# Minibinder swaps against a Burkholderiales DUF4402 domain-containing protein

Target sequence: MRGLTRHRALAALLLVASAAAPGQTLVNNGALSFGAFTAGSGGTVSVSPGGARLKTGSVILVNQAGTASAAQFTITGTPSAVFVITLPADGTVFLTDGASGSMALNSFVSSPSGTGVLGGGGTQQINVGATLTVSNLQATGSYSGSFNVTVNYQ

Starting binder: QQQLTIQGPIGAYIMPKRYEQLVQRLIELEKKKLAENGEEYDDDNFDYDAFEEEVPDPTAEELEAMVEAAEAQ

Co-folded model of the target and the binder:
Amino acid sequence: MRGLTRHRALAALLLVASAAAPGQTLVNNGALSFGAFTAGSGGTVSVSPGGARLKTGSVILVNQAGTASAAQFTITGTPSAVFVITLPADGTVFLTDGASGSMALNSFVSSPSGTGVLGGGGTQQINVGATLTVSNLQATGSYSGSFNVTVNYQ
Amino acid sequence: QQQLTIQGPIGAYIMPKRYEQLVQRLIELEKKKLAENGEEYDDDNFDYDAFEEEVPDPTAEELEAMVEAAEAQ
């Protein structure tokens, strides 16, 4: 029987290992893009955290490779650390064409959802989707905006 | 506890009026084709999802050429 016979001070050192945690960062790696579409008489366009695009109403999606995507973020920190994700409330984020055009965002969702755990390398990807409201006679052109993602390490 | 906040950009593009008008003409031609084949063409029953799947994603120029060819028939 070859068991470890020295088990005292070493266990205490393992419990203190988190005192020298790596730097914590949160970076954006990719935009939330709803891609190109026609408004028709209005509806919605949704992008899932997995990057799938769906619509409601008479919106016609224009499928061009690489035009729609979920937002992508990378969180870093101590391996196995737990973090909480906070996304914008419904109706607080808008896209604008820089003139009279405006579209609200709702139903922000992420993967992982609500909480996540850093991997063994101290990293985790966060993908974010949302739903865009498109009005009847929505003004044409390029729309842009931004949103906040907040993470809280536990 | 430590908290980090970062902004992410958001984008969308609503196609120009000319493109939307071409798409609307394609929808009308499809409804006409359905009516000529004895099928339903009511606006309430037009399946926009099926239409979208049957039409490839052309450039604006390609879409315009498709409509012009169909109207010449």
């Amino acid at each position: 029987m070859r068991g470890l016979t020295r088990h005292r001070a070493l266990a205490a050192l393992l419990l203190v290992a988190s005192a020298a945690a790596p730097g914590q960062t949160l970076v954006n790696n990719g935009a939330l893009s709803f891609g190109a579409f026609t408004a028709g008489s209005g509806g919605t366009v949704s992008v899932s955290p997995g990057g799938a695009r769906l619509k409601t109403g008479s919106v016609i999606l224009v499928n061009q490779a690489g035009t729609a995507s979920a937002a992508q973020f990378t969180i870093t920190g101590t391996p196995s650390a737990v973090f909480v994700i906070t996304l914008p409330a419904d109706g607080t984020v808008f896209l604008t064409d820089g003139a009279s055009g405006s579209m609200a965002l709702n139903s922000f969702v992420s993967s992982p959802s609500g909480t996540g755990v850093l991997g063994g390398g101290g990293t985790q990807q966060i993908n974010v989707g949302a739903t865009l409201t498109v009005s009847n006679l929505q003004a044409t052109g390029s729309y842009s905006g931004s949103f906040n993602v907040t993470v809280n390490y536990q | 506890q430590q908290q980090l906040t970062i902004q992410g950009p958001i984008g969308a593009y609503i196609m120009p009026k000319r493109y939307e008008q071409l798409v609307q003409r394609l929808i009308e031609l499809e409804k006409k084709k359905l009516a000529e084949n004895g099928e339903e063409y009511d606006d309430d029953n037009f399946d926009y999802d099926a239409f979208e799947e049957e039409v490839p994603d052309p450039t604006a120029e390609e879409l315009e050429a498709m409509v012009e060819a169909a109207e010449a028939q």

All structures and binding effects here are computed predictions, not measurements.

## Gln1→Leu/Asp57→Gly

Binder loop residue Gln1 touches target Gln154, while Asp57 contacts target Val62 and hydrogen-bonds to Asn63. Predicted affinity matches that of the parent, the best design so far, which stays in place. Leu1 finds no steady partner. Gly57 makes a backbone hydrogen bond to target Gln64, perhaps offsetting the losses.

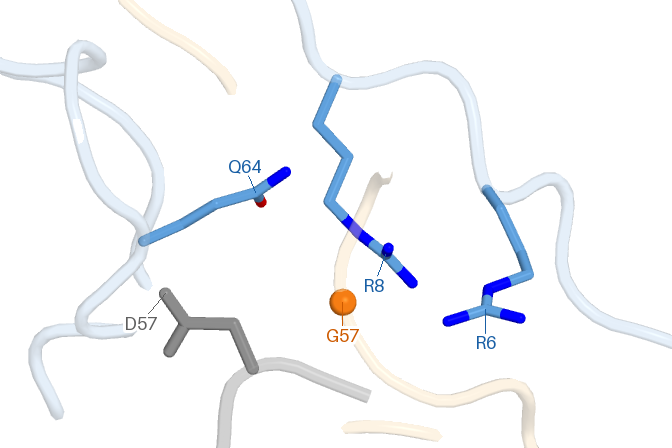
Asp57→Gly near target Arg6, Arg8 and Gln64, with the old binder overlaid on the new pose (old side chain gray, new orange, target blue). Throughout, dashed lines are the polar contacts of just the one model drawn; the description keeps to bonds found in a majority of the models.

## Lys17→Gln/Glu52→Asn

Lys17, in the binder's first helix, grazes target Thr140. Glu52, in the second, forms a salt bridge with target Lys55, contacts Ile60 and hydrogen-bonds to the Leu61 backbone. The pair is predicted to hold the target better and becomes the parent. Gln17 remains peripheral. Asn52 gives up the salt bridge but keeps the hydrogen bond, and binder Tyr48 and Pro58 gain backbone bonds to the target. The shorter side chain may seat the helix better, though neither swap is tested alone.

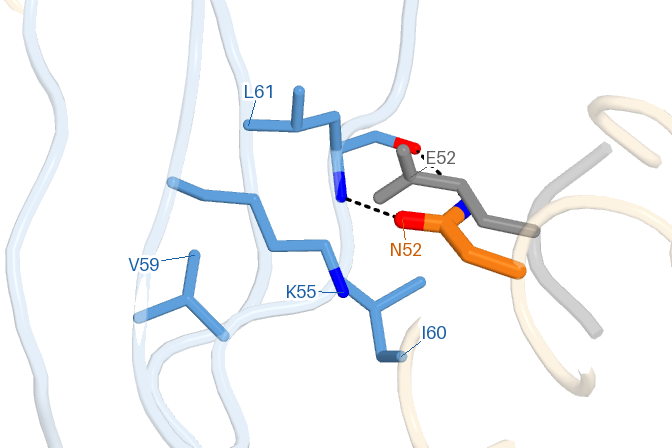
Glu52→Asn with target Lys55, Val59, Ile60 and Leu61.

## Gly8→Ala

Gly8, in the binder's strand, pairs backbones with target Phe147. Alanine produces far looser predicted binding and is dropped. It keeps the pairing and adds contact with target Phe73 and Phe147, while binder Met15 and Tyr19 lose contacts farther away. These shifts do not clearly explain so large a decline.

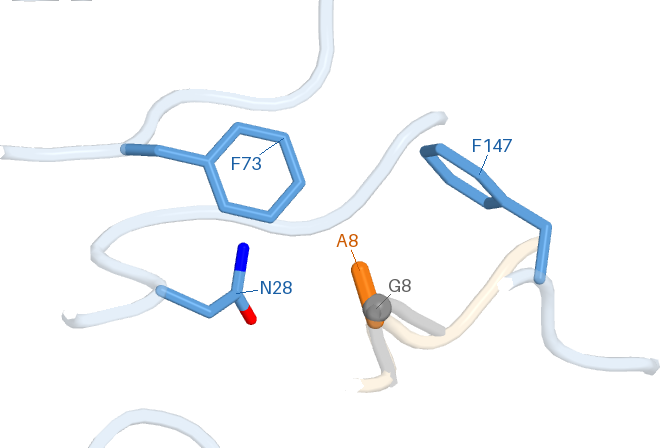
Gly8→Ala with target Asn28, Phe73 and Phe147.

## Ile14→Gln/Asn52→Asp

Just past the binder's strand, Ile14 nestles among target Phe37, Met103 and Tyr143. Asn52 bonds to the target's Leu61 backbone. The computed outcome is negative for binding, so the parent stays. Gln14 trades hydrophobic contacts for hydrogen bonds to the backbone of target Ala39 and Gln138. Asp52, lacking asparagine's hydrogen-bond donor, loses steady contact. Either change could be responsible.

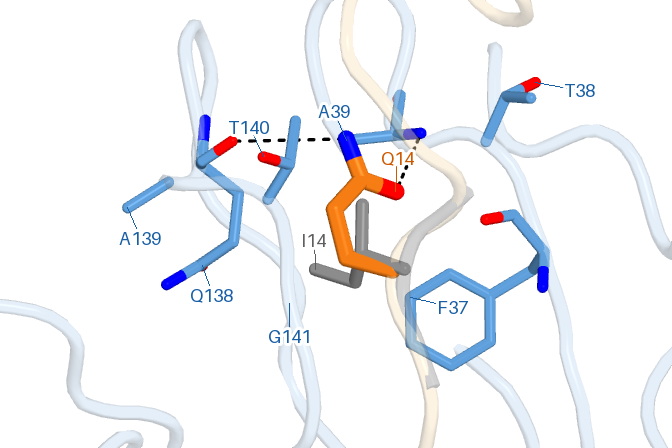
Ile14→Gln with target Phe37 to Ala39 and Gln138 to Gly141.

## Pro58→Ala

Binder loop residue Pro58 reaches target Gln64 through a backbone hydrogen bond. Alanine likely makes a tighter binder and is carried forward. The same bond persists, so contacts do not explain the gain. Removing proline's ring may let the loop settle more comfortably.

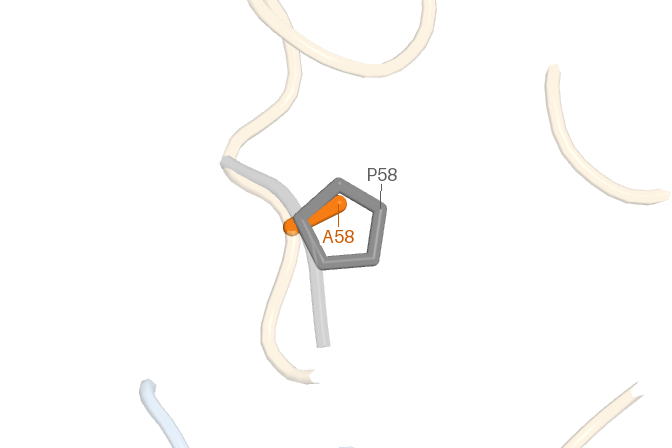
Pro58→Ala, with no target residue close enough to draw.

## Ile6→Val/Ile10→Val

On the binder's strand, Ile6 lies against target Leu26, Val27 and Phe73, and Ile10 sits among Leu32, Phe34, Leu95, Leu105 and Phe147. Predicted affinity does not depart from the parent's, and neither swap is kept. The valines lose target Val27 and Ser146 but retain backbone pairing and most hydrophobic contacts, which apparently suffices.

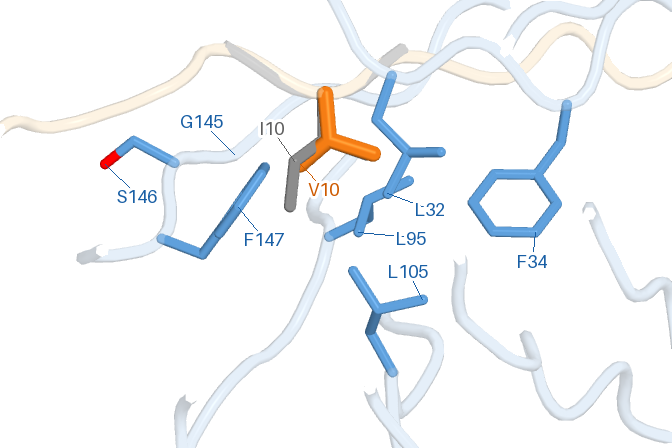
Ile10→Val with target Leu32, Phe34, Leu95, Leu105 and Gly145 to Phe147.

## Tyr13→Lys/Ile14→Gln

Binder Tyr13 pairs backbones with target Gly35 and Phe37 and touches Ala36, Gly141 and Ser142. Ile14 occupies the patch beside target Phe37. According to the prediction, this design holds the target no better or worse, so the parent stays. Lys13 keeps the pairing and Ala36, and Gln14 again forms hydrogen bonds. This hints that Asp52 caused the earlier Ile14→Gln/Asn52→Asp decline.

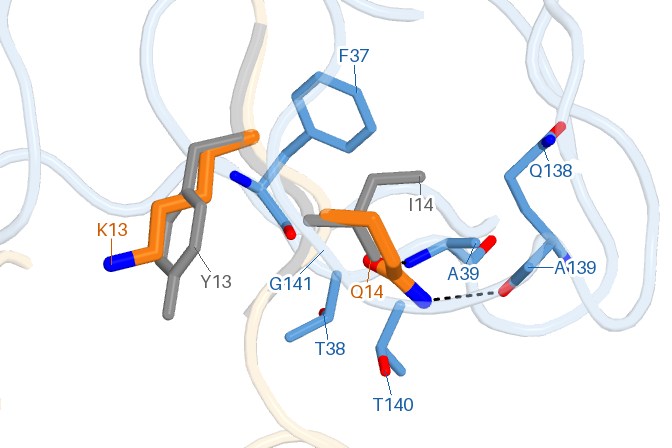
Ile14→Gln, from the Tyr13→Lys/Ile14→Gln design, with target Phe37 to Ala39 and Gln138 to Gly141.

## Tyr13→Lys/Pro56→Ile

Binder Tyr13 touches target Ala36, Gly141 and Ser142, whereas Pro56, in the loop after the second helix, has no steady partner. Together the swaps produce tighter predicted binding, and this design becomes the parent. Lys13 again sheds Gly141 and Ser142. Ile56 lies along target Leu61, Val62 and Asn63 and pairs backbones with Asn63. Unlike proline, isoleucine has a backbone NH to donate, a plausible source of the gain, although the swap is not isolated.

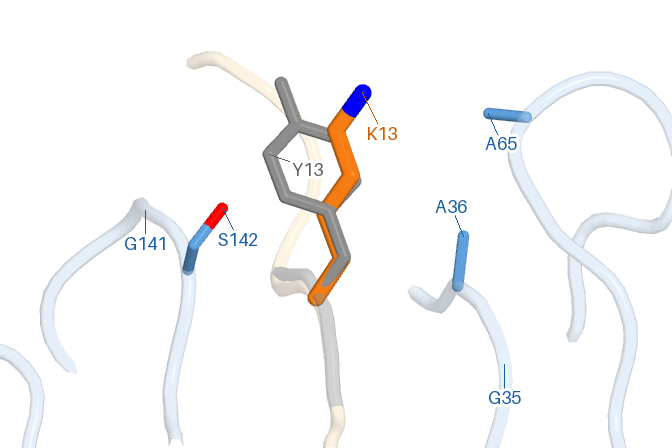
Tyr13→Lys with target Gly35, Ala36, Ala65, Gly141 and Ser142.

## Ile10→Phe

Binder Ile10 fills the hydrophobic site around target Leu32, Phe34 and Leu95. The computed outcome is flat for binding, and isoleucine stays. The ring loses target Phe34 but reaches Val93, Phe94 and Ser144. The site seems to accept hydrophobic side chains of several sizes.

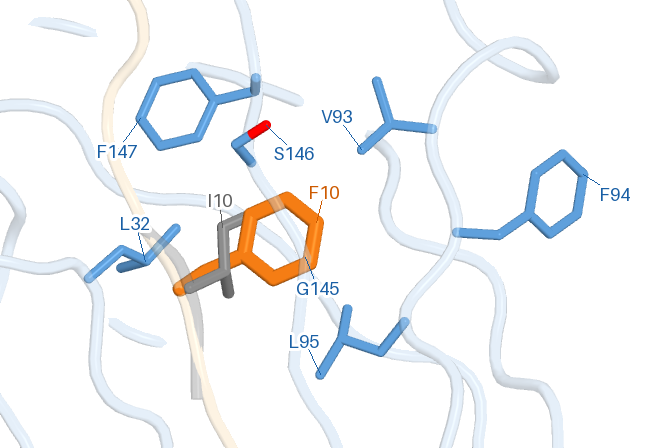
Ile10→Phe with target Leu32, Val93 to Leu95 and Gly145 to Phe147.

## Gln17→His

Binder Gln17 only brushes target Thr140. Histidine likely makes the binder neither tighter nor looser and is not kept. It rests more fully on Thr140, but this peripheral contact appears to count for little.

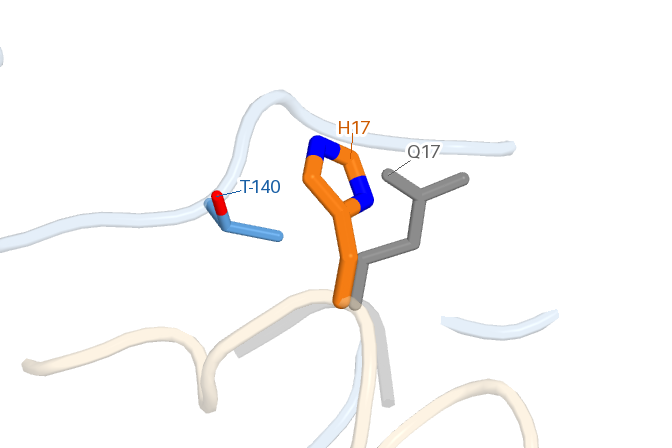
Gln17→His beside target Thr140.

## Tyr19→Phe

Tyr19, in the binder's first helix, leans on target Thr38 and Val62. Predicted affinity is level with the parent's, so tyrosine stays. Phenylalanine keeps both contacts, suggesting that the hydroxyl is dispensable.

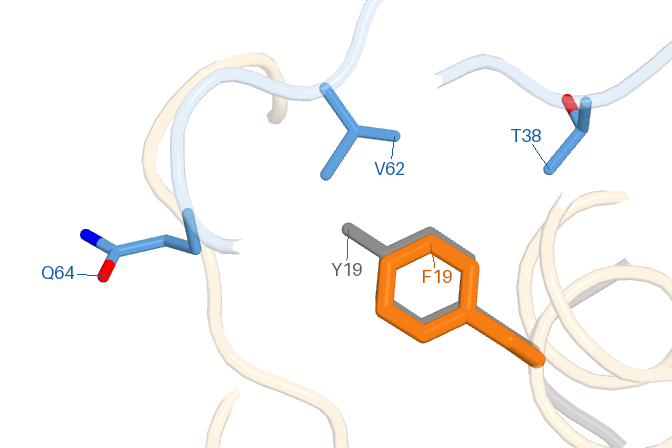
Tyr19→Phe with target Thr38, Val62 and Gln64.

## Pro9→Gly/Asn52→Leu

Pro9, in the binder's strand, touches target Ala31 and pairs with Leu32. Asn52 contacts target Lys55 and Ile60 and bonds to Leu61. The design is predicted to be far worse at holding the target and is set aside. Gly9 keeps the pairing but loses Ala31, and Leu52 has no steady contact. A more flexible strand, the lost hydrogen bond or both could be to blame.

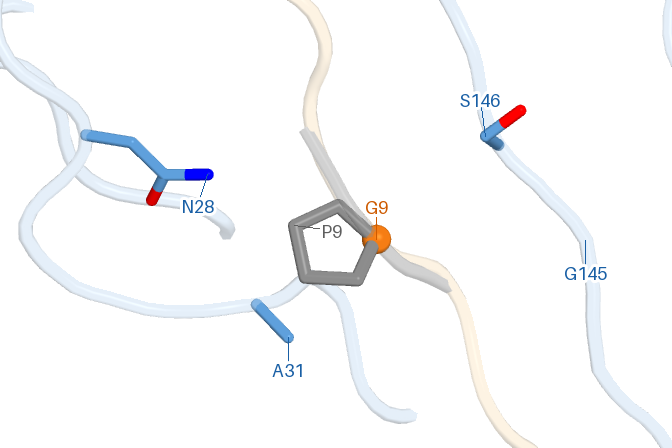
Pro9→Gly with target Asn28, Ala31, Gly145 and Ser146.

## Ile6→Met/Ile14→Thr

Binder Ile6 contacts target Leu26, Val27 and Phe73, and Ile14 contacts Phe37, Met103 and Tyr143. The swaps produce equivalent predicted binding and are not adopted. Met6 keeps its partners and adds target Asn28. Thr14 retains Phe37 and hydrogen-bonds to the Ala139 and Gly141 backbones, possibly compensating for lost hydrophobic contact.

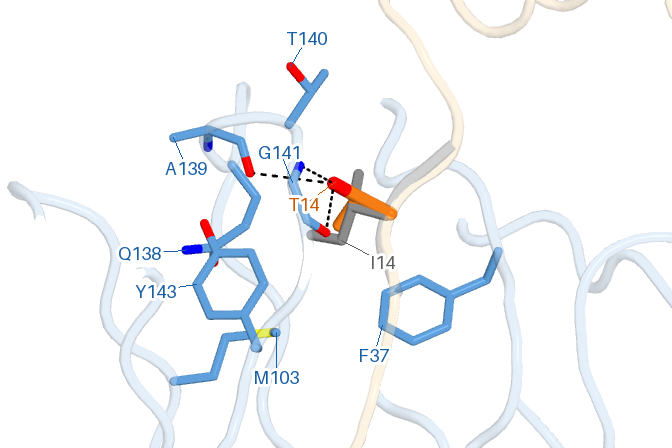
Ile14→Thr with target Phe37, Met103, Gln138 to Gly141 and Tyr143.

## Gln1→Val/Gln7→Met

Binder Gln1 hydrogen-bonds to target Gln154, while Gln7 skims the strand around target Ser146. Computed binding is unchanged, and so is the parent. Val1 loses the bond, and both new side chains make only glancing contact. Neither position seems to contribute much through its side chain.

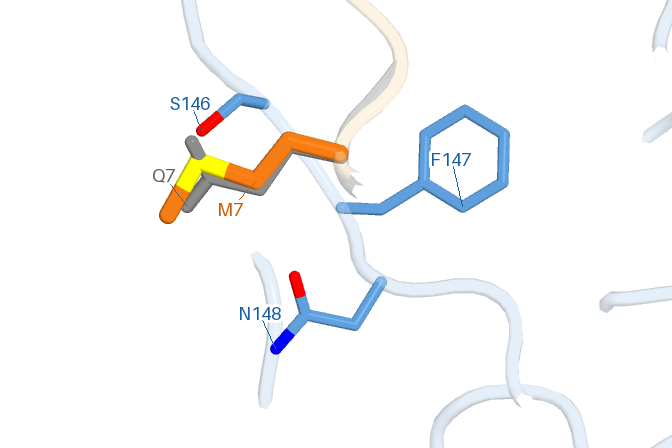
Gln7→Met with target Ser146, Phe147 and Asn148.

## Asn52→Val

Binder Asn52 sits against target Lys55 and Ile60 and bonds to the Leu61 backbone. Valine likely makes a far looser binder and is dropped. It cannot form that side-chain hydrogen bond and only grazes Ile60. This lone swap suggests that Asn52 anchors the second helix.

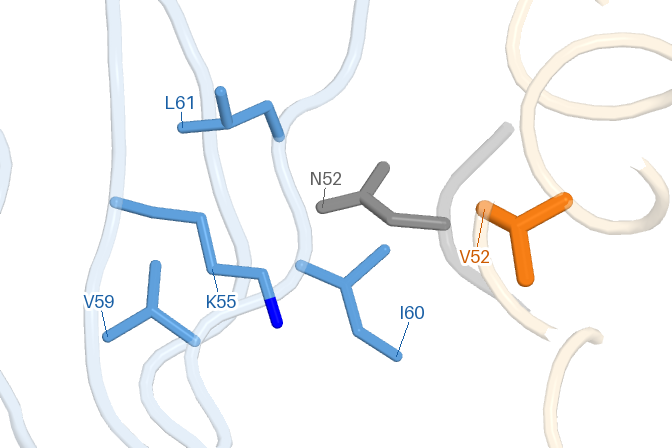
Asn52→Val with target Lys55, Val59, Ile60 and Leu61.

## Asn52→Phe

The parent's Asn52 again starts in contact with target Lys55, Ile60 and Leu61. Predicted affinity declines sharply, and asparagine stays. Phenylalanine reaches Lys55 and Ile60 but makes no bond to Leu61. Nonpolar contact apparently cannot replace that hydrogen bond.

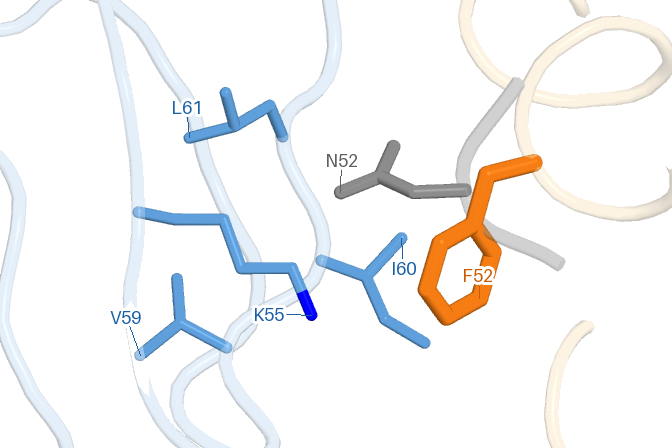
Asn52→Phe with target Lys55, Val59, Ile60 and Leu61.

## Met15→Leu/Tyr48→Lys

Binder loop residue Met15 contacts target Phe37, Thr38, Val62 and Ala65, and Tyr48, in the second helix, touches target Ser58. The prediction has this design holding the target far worse, so it is discarded. Leu15 exchanges Ala65 for Ala36. Lys48 has no steady partner, and binder Asp49 loses its salt bridge to target Lys55. A positive charge near Lys55 may unsettle the helix, but the swaps cannot be separated.

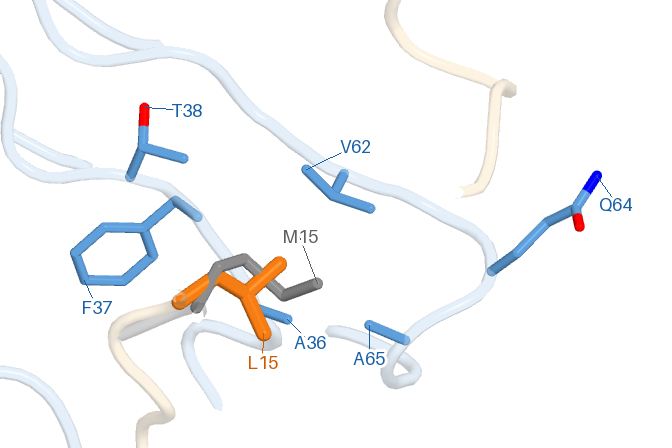
Met15→Leu with target Ala36 to Thr38, Val62, Gln64 and Ala65.

## Gly8→Pro/Lys13→His

Binder Gly8 pairs with target Phe147, and Lys13 pairs with Gly35 and Phe37 while touching Ala36. Predicted binding is equivalent to the parent's, and neither swap is kept. Pro8 preserves the pairing and contacts target Asn28, Phe73, Phe147 and Val149. His13 adds hydrogen bonds to target Gly141 and Ser142, which could mask a cost of proline. Even so, simple crowding now looks a poor explanation for the Gly8→Ala decline.

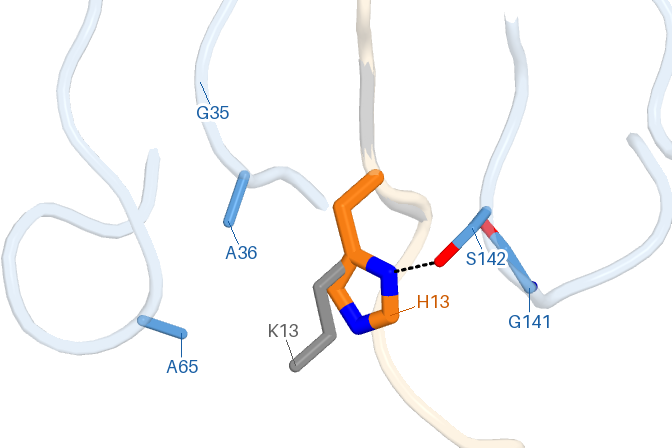
Lys13→His with target Gly35, Ala36, Ala65, Gly141 and Ser142.

## Final design: Tyr13→Lys/Lys17→Gln/Glu52→Asn/Pro56→Ile/Pro58→Ala

The best design overall carries these swaps. It is predicted to bind far better than the starting binder, with a confidently modelled interface.

Final binder: QQQLTIQGPIGAKIMPQRYEQLVQRLIELEKKKLAENGEEYDDDNFDYDAFNEEVIDATAEELEAMVEAAEAQ

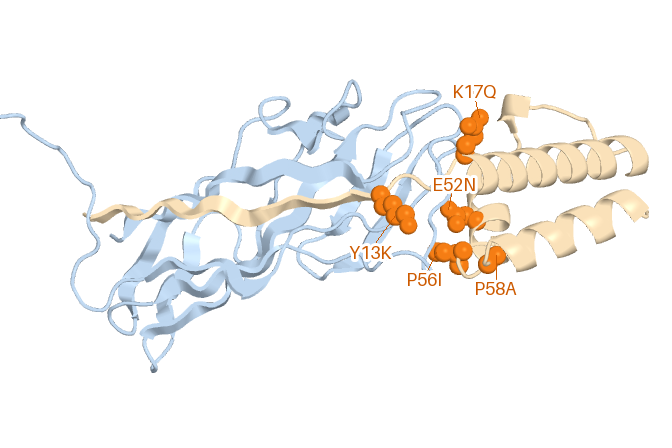
The final complex, with the target pale blue, the binder pale orange and side chains that differ from the start as orange spheres.

## What this target wants from a binder

The predictions favor a binder strand, roughly residues 2 to 15, that pairs with target Leu32 to Phe37 on one side and Gly141 to Tyr153 on the other. Binder Leu4, Ile6 and Ile10 supply hydrophobic contacts, with latitude in size at 6 and 10. Position 14 accepts isoleucine or, in paired swaps, a polar residue that bonds to the target's backbone. Side chains at 1, 7, 13 and 17 appear forgiving.

Along target Lys55 to Gln64, the predictions favor binder Asn52 bonding to the Leu61 backbone, and non-proline residues at 56 and 58, with Ile56 pairing with Asn63. Binder Met15 and an aromatic ring at 19 cover target Thr38 and Val62.

The clearest predicted penalties come from alanine at binder position 8 and valine or phenylalanine at 52. Asp52, Leu52, Gly9, Leu15 and Lys48 also warrant caution, though each appears only in a paired swap with weaker predicted binding.